Single-residue variants of a nanobody modelled against a GIY-YIG domain-containing protein

A leucine on one strand of the target stood at the centre of the binding site, offering its side chain for hydrophobic packing and its backbone for hydrogen bonding. The target was a GIY-YIG domain-containing protein from Gammaproteobacteria, and the binder was a 122-residue nanobody (VHH). All structures and outcomes below are computed predictions, with no binding measurements behind them.

Target sequence: MQTTEDCWFLYMVRTASGALYTGITTDVARRFLQHQQGTGAKALRGKGPLTLVFQCPAGDRSRASKLEYRLKQQPRADKLRLVEQQPDNLLLWLTGQP

Starting nanobody sequence: EVQLVESGGGVVQPGGSLRLSCAASGFSITNYMRYWYRQAAGIERELIASIRTRSSAHYVDSVKGRFTISRDNSENTMYLQMNSLRAEDTGLYYCAALDLLPFSYPPSSLYWGQGTLVTVSS

Folding the sequences together gives this model.
Amino acid sequence: MQTTEDCWFLYMVRTASGALYTGITTDVARRFLQHQQGTGAKALRGKGPLTLVFQCPAGDRSRASKLEYRLKQQPRADKLRLVEQQPDNLLLWLTGQP
Amino acid sequence: EVQLVESGGGVVQPGGSLRLSCAASGFSITNYMRYWYRQAAGIERELIASIRTRSSAHYVDSVKGRFTISRDNSENTMYLQMNSLRAEDTGLYYCAALDLLPFSYPPSSLYWGQGTLVTVSS
């Protein structure tokens, strides 16, 4: 399941302070629970309560990793606009950015 | 208070079909990410399908083309239609809901059902 199959998602979490965290996973609910419990990403440890603000399918691991990298390069204002717009196709949204 | 309840599991022959239901109570499932998972004996629970409000469903390759997720927001219910069932589809099927809150700061809630058993006898 977690090999080259199209089972990856990209997601975004907002911390209590409003910081945005971007990640990829095959199981957003499980990963989000890990973050809430403090056993997930170090950057999110102690930053709760956490809010899931975005999730979309991201293809296989390679495509998901490329989307993650591209999204992490976006300014905060664009990430906030992404969260507001909730697009279904992240790659299309990213290519349509000014 | 707050519940997800699966139903519709049972015993079916290979090639057969089943329709599972996931009914929410105590909250509106409309704005939640909704998931179907399955767990075979001795294997980790696996995500097999997901859907969010106003979006198309996403499926893992092993069920794509055979399983179809649908929703009835007026009944606060999500469904999984399973066709062309195989022995390897045998397992306990769970639904889950995780709220997606783009404009608020409350912590996201994650709810799980207790599961409904599907047995595909060969």
């Amino acid at each position: 399941m977690q090999t080259t199959e199209d089972c990856w998602f990209l997601y975004m979490v907002r911390t209590a302070s409003g910081a945005l965290y971007t990640g990829i996973t095959t199981d957003v609910a499980r990963r989000f629970l890990q973050h809430q419990q403090g056993t997930g990403a170090k950057a999110l440890r102690g930053k709760g309560p956490l809010t899931l603000v975005f999730q979309c399918p991201a293809g296989d691991r390679s495509r998901a990793s490329k989307l993650e990298y591209r999204l992490k390069q976006q300014p905060r204002a664009d990430k906030l606009r992404l969260v507001e717009q909730q697009p279904d196709n992240l790659l299309l949204w990213l290519t349509g950015q000014p | 208070e707050v519940q997800l309840v699966e139903s519709g599991g049972g015993v079916v022959q290979p090639g057969g079909s089943l329709r599972l239901s996931c009914a929410a109570s105590g909250f509106s499932i409309t704005n939640y990410m909704r998931y179907w998972y399955r767990q075979a004996a001795g294997i980790e629970r696996e995500l097999i399908a997901s859907i969010r409000t106003r979006s198309s469903a996403h499926y893992v390759d092993s069920v794509k083309g055979r399983f179809t997720i649908s929703r009835d927001n007026s009944e606060n219910t999500m469904y999984l239609q399973m066709n062309s069932l195989r022995a390897e589809d045998t397992g306990l099927y769970y639904c889950a809901a995780l709220d997606l809150l783009p404009f608020s700061y409350p912590p996201s809630s994650l709810y799980w059902g207790q599961g409904t058993l599907v047995t595909v006898s060969s």

Residues are numbered sequentially along each chain, not by an antibody scheme. In the starting model, the nanobody's third complementarity-determining loop (CDR3) lay against that leucine, target Leu52, and reached target Arg14 and the helix bearing Ala29 and Phe32. CDR1 met target Gln55, while CDR2 and the framework covered target Asp6, Phe9 and Asp27. Each round compared one swap in the binder with the parent sequence, meaning the best design up to that point.

(1) Phe103Asn, in CDR3, was level with the parent sequence by the score and was not kept. The phenylalanine had rested against target Glu84, whereas the asparagine found no lasting partner. Binder Leu101 and Pro102 lost backbone hydrogen bonds to target Arg14, while new contacts included a salt bridge from binder Lys64 to target Asp6. Gains and losses may have cancelled.

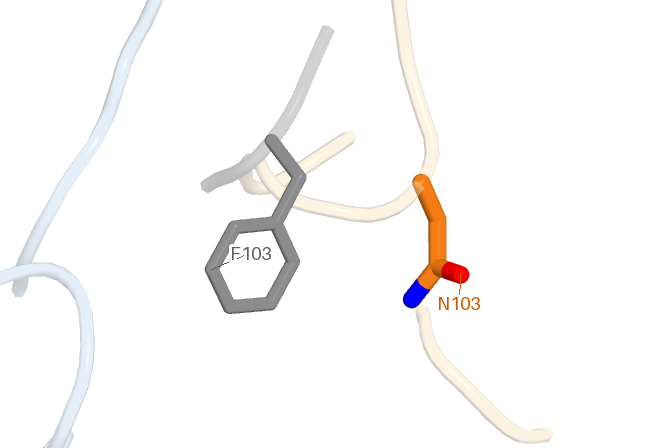
Phe103Asn, with the old binder laid onto the new pose, the old side chain gray and the new one orange; target residues, blue in close-ups, are too distant to appear. Each close-up shows one of several predicted models, with close polar atoms joined by dashes; a bond that most other predictions lack is treated as absent in the text.

(2) Met33Phe, in CDR1, was inferior by the score and was dropped. Methionine had lain against target Gln55, and the variant could not be placed reliably on the target. A rigid ring may fit this strand less easily than a flexible chain.

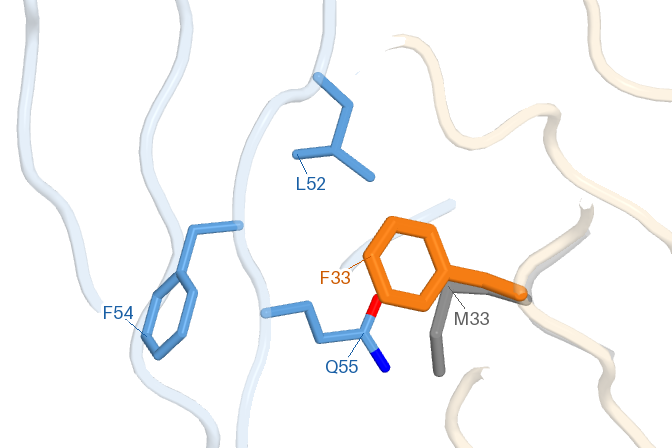
Met33Phe beside target Leu52, Phe54 and Gln55.

(3) With Leu98Thr, in CDR3, the modelled interface deteriorated sharply, and the parent sequence stood. Leucine had bridged target Ala29 and Phe32 on the helix and Leu52 on the strand. The variant gave no dependable binding geometry, but threonine was probably too short and polar to cover this hydrophobic patch.

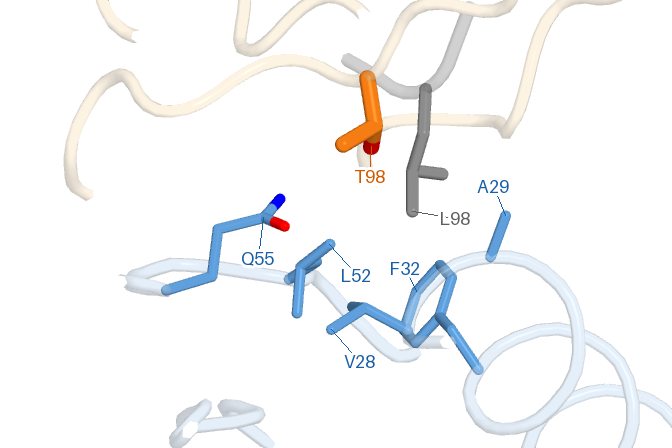
Leu98Thr among target Val28, Ala29, Phe32, Leu52 and Gln55.

(4) Ser108Tyr, in CDR3, was far inferior by the score and was discarded. Serine had sat against target Phe32, its hydroxyl hydrogen-bonded to the backbone of target Leu52, and its own backbone bonded to target Gln36 and Leu50. The variant's placement was uncertain; a large ring plausibly had no room so near the target's main chain.

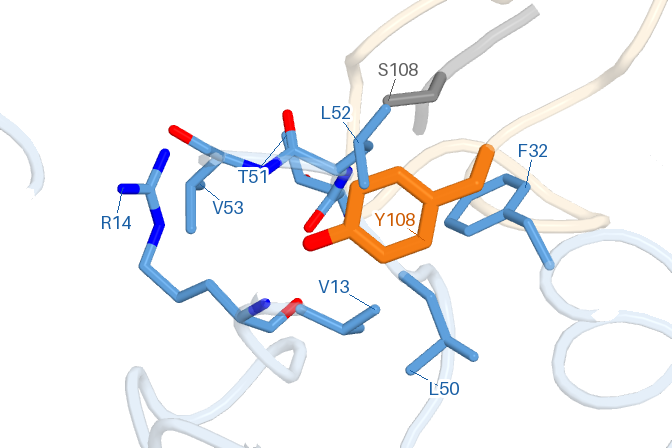
Ser108Tyr laid onto the earlier design's pose, with target residues including Phe32, Leu50, Thr51 and Leu52.

(5) Pro106Arg, in CDR3, was far superior by the score, and the variant became the parent sequence. Both residues made a backbone hydrogen bond to target Thr51, and the arginine side chain gained no partner. Elsewhere, binder Arg52 lost its hydrogen bond to target Gln86. The contacts did not explain the gain, although relief of proline's backbone constraint or the added positive charge may have contributed.

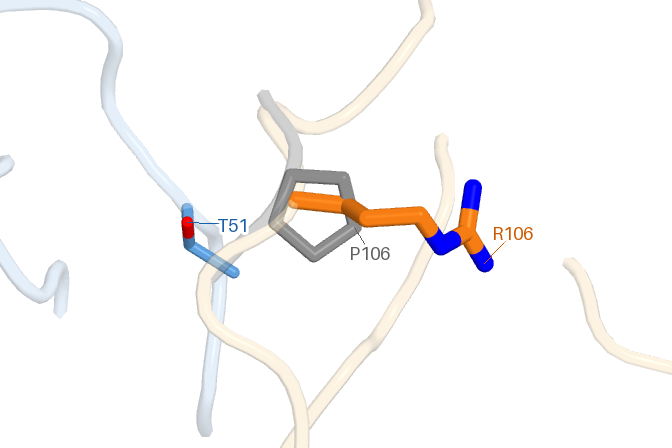
Pro106Arg next to target Thr51.

(6) Tyr35Trp, in CDR1, left the score essentially unchanged, so tyrosine stayed. Tyrosine had touched target Ala29 and Gln55 and hydrogen-bonded to the latter. Tryptophan lay instead against target Val28 and Ala29, and this extra nonpolar contact with the helix may have offset the lost bond.

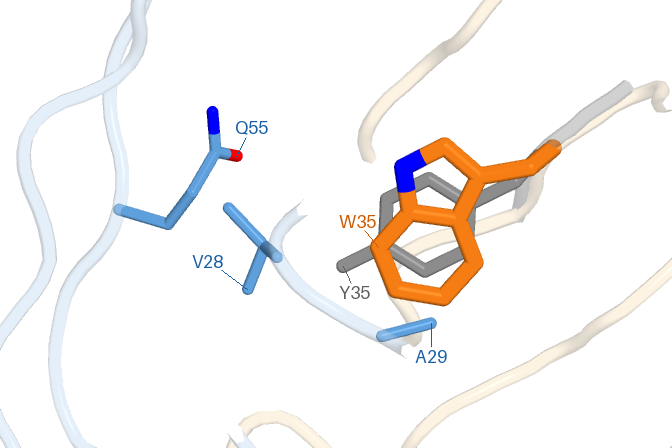
Tyr35Trp with target Val28, Ala29 and Gln55.

(7) The modelled interface deteriorated with Ser108Thr, which was not carried forward. Threonine preserved serine's hydrogen bonds and its contact with target Phe32, and also pressed against target Leu52. No lost contact accounted for the decline, though the added methyl group may have crowded a close-fitting site.

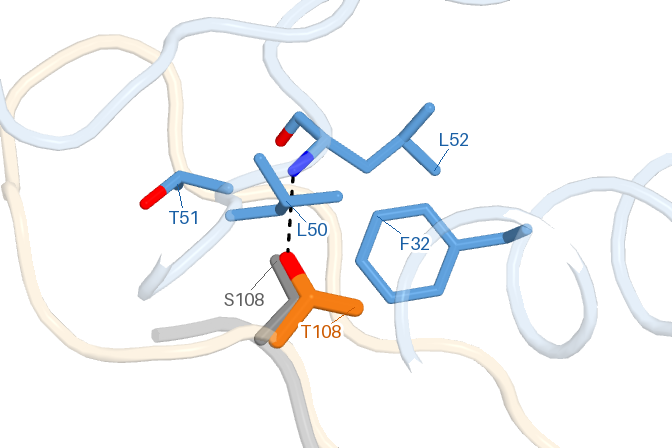
Ser108Thr among target Phe32, Leu50, Thr51 and Leu52.

(8) Asp99Glu, in CDR3, was superior by the score and joined Pro106Arg in the parent sequence. Either acid only grazed target Leu52. Binder His58 gained a hydrogen bond to target Asp6, while the backbone of binder Ser108 lost its bond to target Gln36. Since the swap lengthened the side chain without changing its charge or adding a contact of its own, the benefit was presumably indirect.

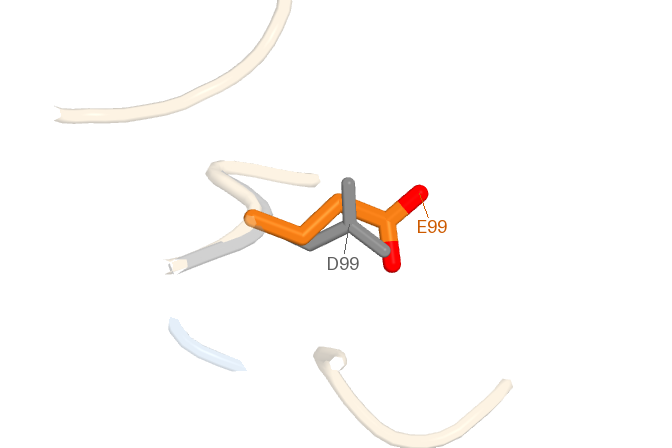
Asp99Glu, with no target residue near enough to be drawn.

(9) Ser108Tyr, now made in the Asp99Glu/Pro106Arg background, was again far inferior by the score and was rejected. In this parent sequence, serine still touched target Phe32 and bonded to the backbone of target Leu50 and Leu52. Tyrosine once more yielded no trustworthy complex, suggesting that the intervening swaps had opened no space for it.

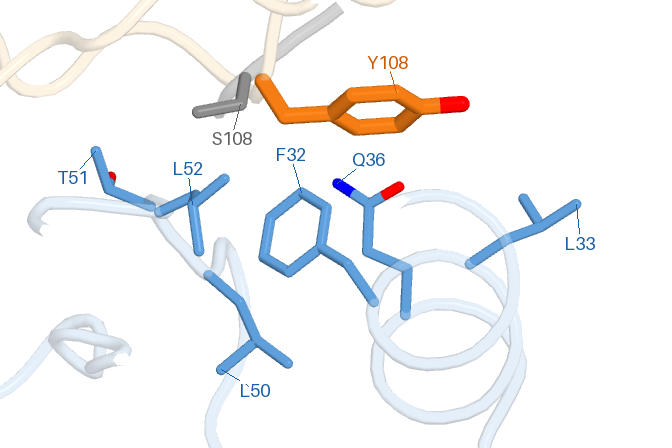
Ser108Tyr with target residues including Phe32, Leu33, Gln36 and Leu52.

(10) Pro102Gly, in CDR3, caused the modelled interface to deteriorate greatly, and proline was retained. Glycine kept the backbone hydrogen bond to target Arg14 but gave up proline's contact with target Gln86. Binder Tyr105 also lost its contact with target Gly18 and its backbone bond to target Thr51. Removing the side chain may have both reduced packing and loosened the loop.

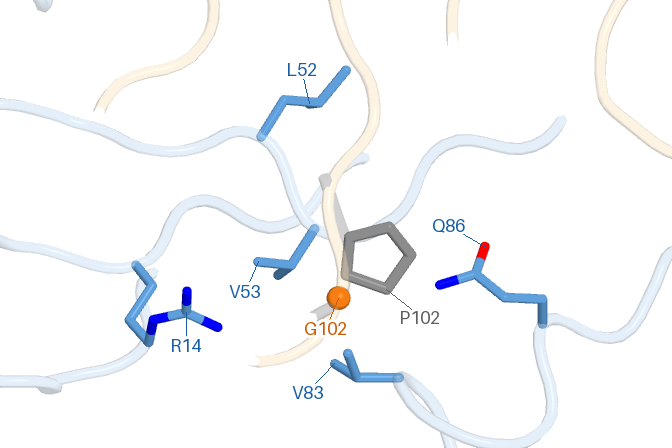
Pro102Gly near target Arg14, Leu52, Val53, Val83 and Gln86.

(11) Pro102Leu scored on a par with the parent sequence and was not adopted. Leucine preserved the backbone bond to target Arg14 and the contact with target Gln86, and also reached target Val83. Binder Arg45 gained a salt bridge to target Asp27, while binder Tyr105 lost its bond to target Thr51. The proline ring itself thus seemed dispensable when another nonpolar side chain took its place.

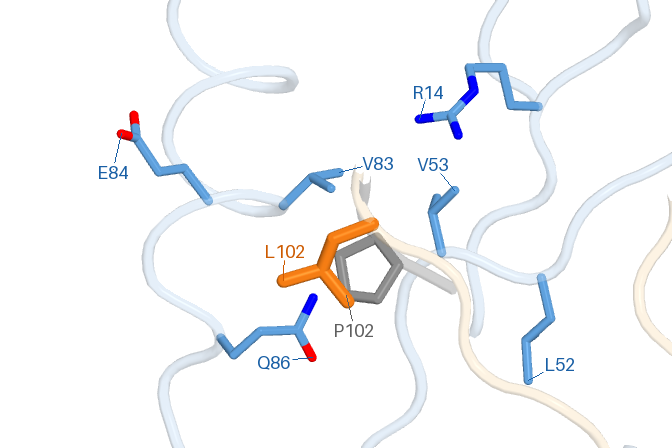
Pro102Leu with target residues including Arg14, Val83, Glu84 and Gln86.

(12) His58Tyr, in CDR2, made no appreciable difference to the score, and histidine remained. Histidine had hydrogen-bonded to target Asp6 and nestled against Asp6, Phe9 and Pro57. Tyrosine lay against target Cys7 and Phe9 without that bond. Contact between a ring and target Phe9, common to both, may have been sufficient.

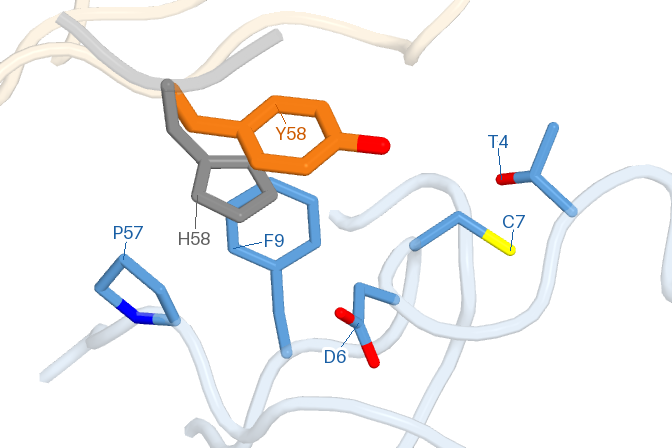
His58Tyr beside target Thr4, Asp6, Cys7, Phe9 and Pro57.

(13) Phe103Ala was neutral by the score and was set aside. The ring's contact with target Glu84 disappeared, and alanine merely brushed target Arg14. Together with the asparagine of round 1, this suggested that an aromatic group against that acidic helix residue contributed little.

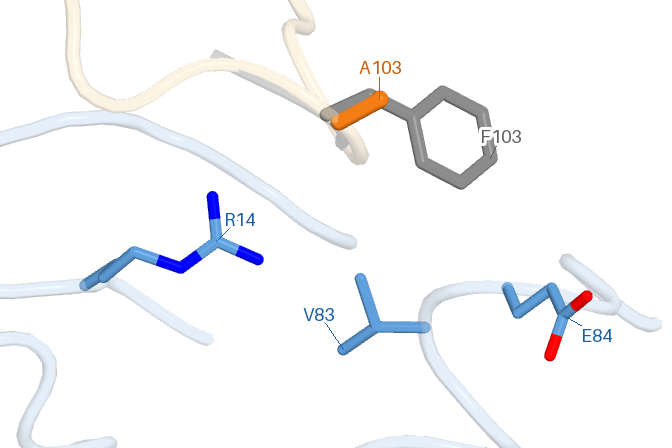
Phe103Ala with target Arg14, Val83 and Glu84.

(14) With Leu101Asp, in CDR3, the modelled interface neither improved nor deteriorated, and leucine stayed. Aspartate lost the packing against target Thr51 but kept the main-chain hydrogen bond with target Leu52. Binder Tyr105 let go of target Gly18 and Thr51, whereas binder Pro102 reached target Val83 and binder Ser108 regained target Gln36. Tolerance of so different a side chain implied that position 101 acted chiefly through its backbone.

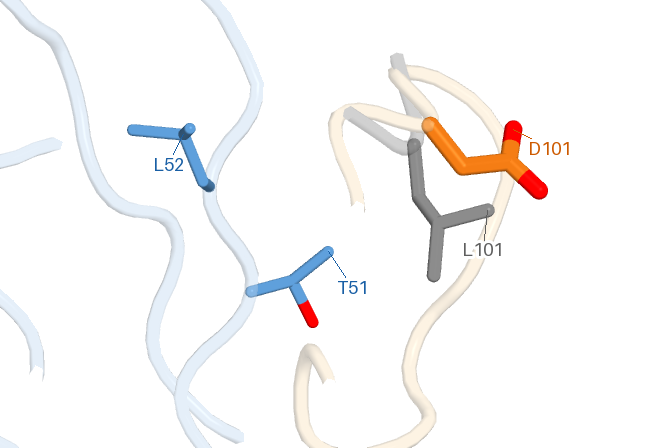
Leu101Asp alongside target Thr51 and Leu52.

(15) Pro102Met roughly matched the parent sequence by the score and did not replace it. Like proline, methionine bonded through its backbone to target Arg14 and leaned on target Gln86. Binder Ser108 recovered its hydrogen bond to target Gln36, and binder His58 lost one to target Asp6. As with leucine, a side chain able to reach target Gln86 appeared adequate.

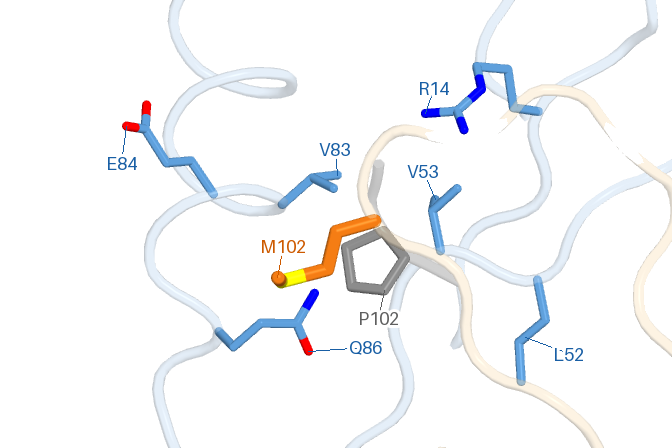
Pro102Met with target residues including Arg14, Val53, Val83 and Gln86.

(16) The modelled interface improved with Arg34Leu, in CDR1, and the swap entered the parent sequence. Neither residue made persistent contact with the target. Binder Ser108 regained its backbone bond to target Gln36, and binder Arg52 lost a bond to the backbone of target Pro87. These shifts left the gain unexplained; an effect on the nanobody's own packing, between the contacting residues Met33 and Tyr35, was one possibility.

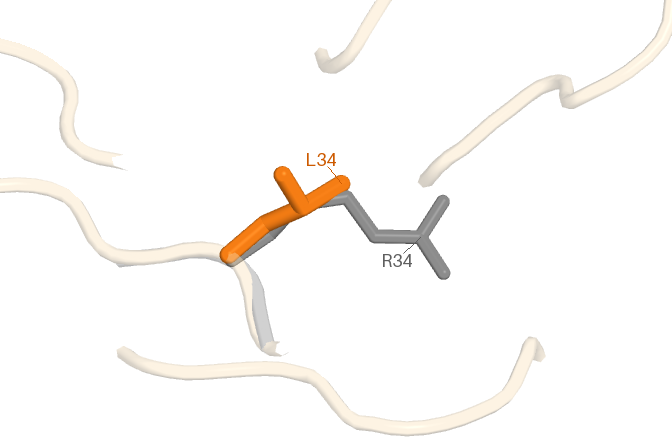
Arg34Leu, with no target residue close enough to be shown.

(17) Thr53Pro, in CDR2, was about equal to the parent sequence by the score and was not retained. Neither threonine nor proline engaged the target steadily. The neighbouring binder Arg52 gained hydrogen bonds to the backbone of target Gln86 and Pro87, but these bonds to a target loop brought no net predicted benefit.

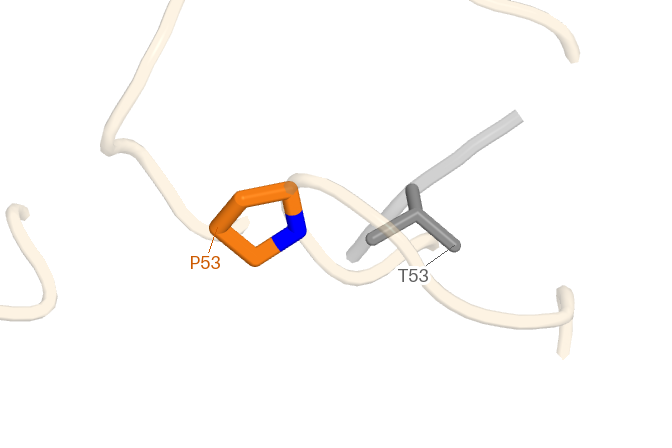
Thr53Pro, with the old binder laid onto the new pose and no target residue within drawing distance.

(18) Ser108Val was far inferior by the score, and serine was kept. Valine touched target Phe32, Thr51 and Leu52 but made none of serine's hydrogen bonds. Binder Leu98 exchanged contact with target Phe32 for Ala29, and binder Tyr35 and Trp112 lost packing against target Gln55 and Ala29, respectively. Valine resembles threonine in shape but lacks the hydroxyl, so its larger penalty suggested that lost hydrogen bonding compounded the crowding.

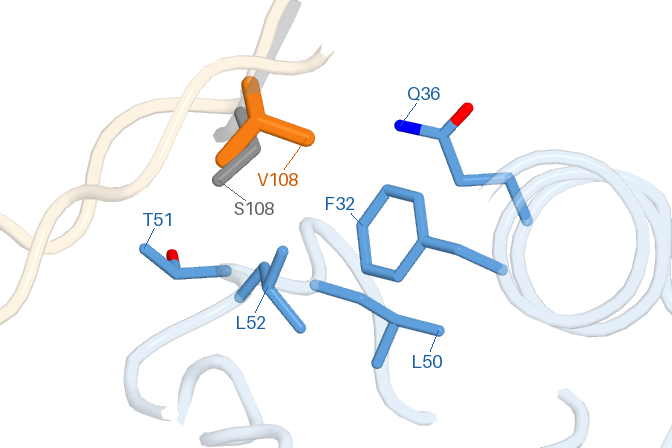
Ser108Val among target Phe32, Gln36, Leu50, Thr51 and Leu52.

(19) Leu110Val, in CDR3, left the score much as it was, and the parent sequence stood. Leucine had covered target Ala29 and Leu33, whereas the shorter valine only skimmed Ala29. Binder Leu98 picked up contact with target Ala29, which may have compensated.

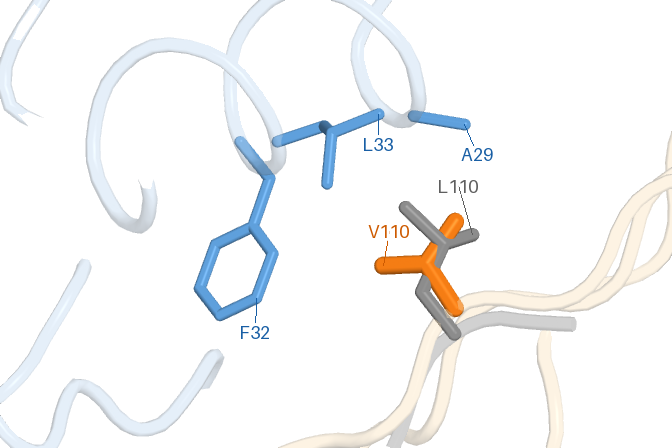
Leu110Val facing target Ala29, Phe32 and Leu33.

The best design of the series was Arg34Leu/Asp99Glu/Pro106Arg. It was far superior to the starting nanobody by the score, and its interface was predicted with confidence.

Final nanobody sequence: EVQLVESGGGVVQPGGSLRLSCAASGFSITNYMLYWYRQAAGIERELIASIRTRSSAHYVDSVKGRFTISRDNSENTMYLQMNSLRAEDTGLYYCAALELLPFSYRPSSLYWGQGTLVTVSS

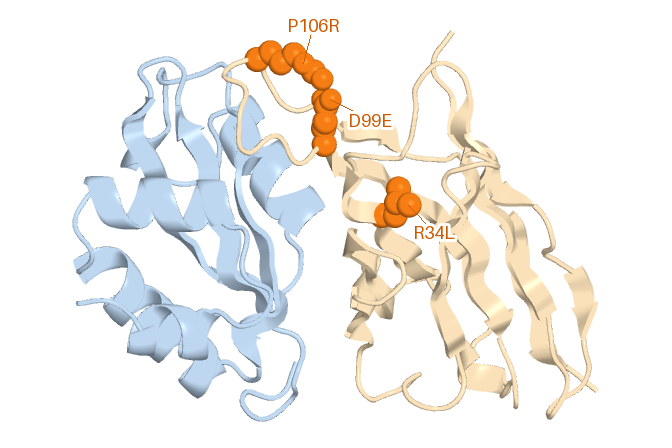
The whole final complex, with the target pale blue, the binder pale orange and the side chains of Arg34Leu/Asp99Glu/Pro106Arg as orange spheres.

Overall, the predictions favored a CDR3 whose backbone bonded to target Arg14 and the Leu50 to Leu52 segment, with hydrophobic side chains alongside. Binder Leu98 covered target Val28, Phe32 and Leu52, and binder Leu100, never varied, covered target Leu52 to Phe54. Binder position 108 called for serine's small size and hydroxyl, and position 102 for a side chain reaching target Gln86, whether proline, leucine or methionine. Arg106, Glu99 and Leu34 were preferred in the binder, although their side chains made no firm target contact.

Outside CDR3, the models favored methionine over phenylalanine at binder position 33, and accepted tyrosine or tryptophan at 35 and histidine or tyrosine at 58. Binder Tyr37, Leu47 and Arg52 met target Asp27, Phe9 and Asp88, respectively, but went untested. Binder positions 53, 101, 103 and 110 tolerated the swaps tried. The predictions weighed most heavily against a short polar residue at 98, glycine at 102, and a bulky or purely hydrophobic side chain at 108, where even threonine carried a cost.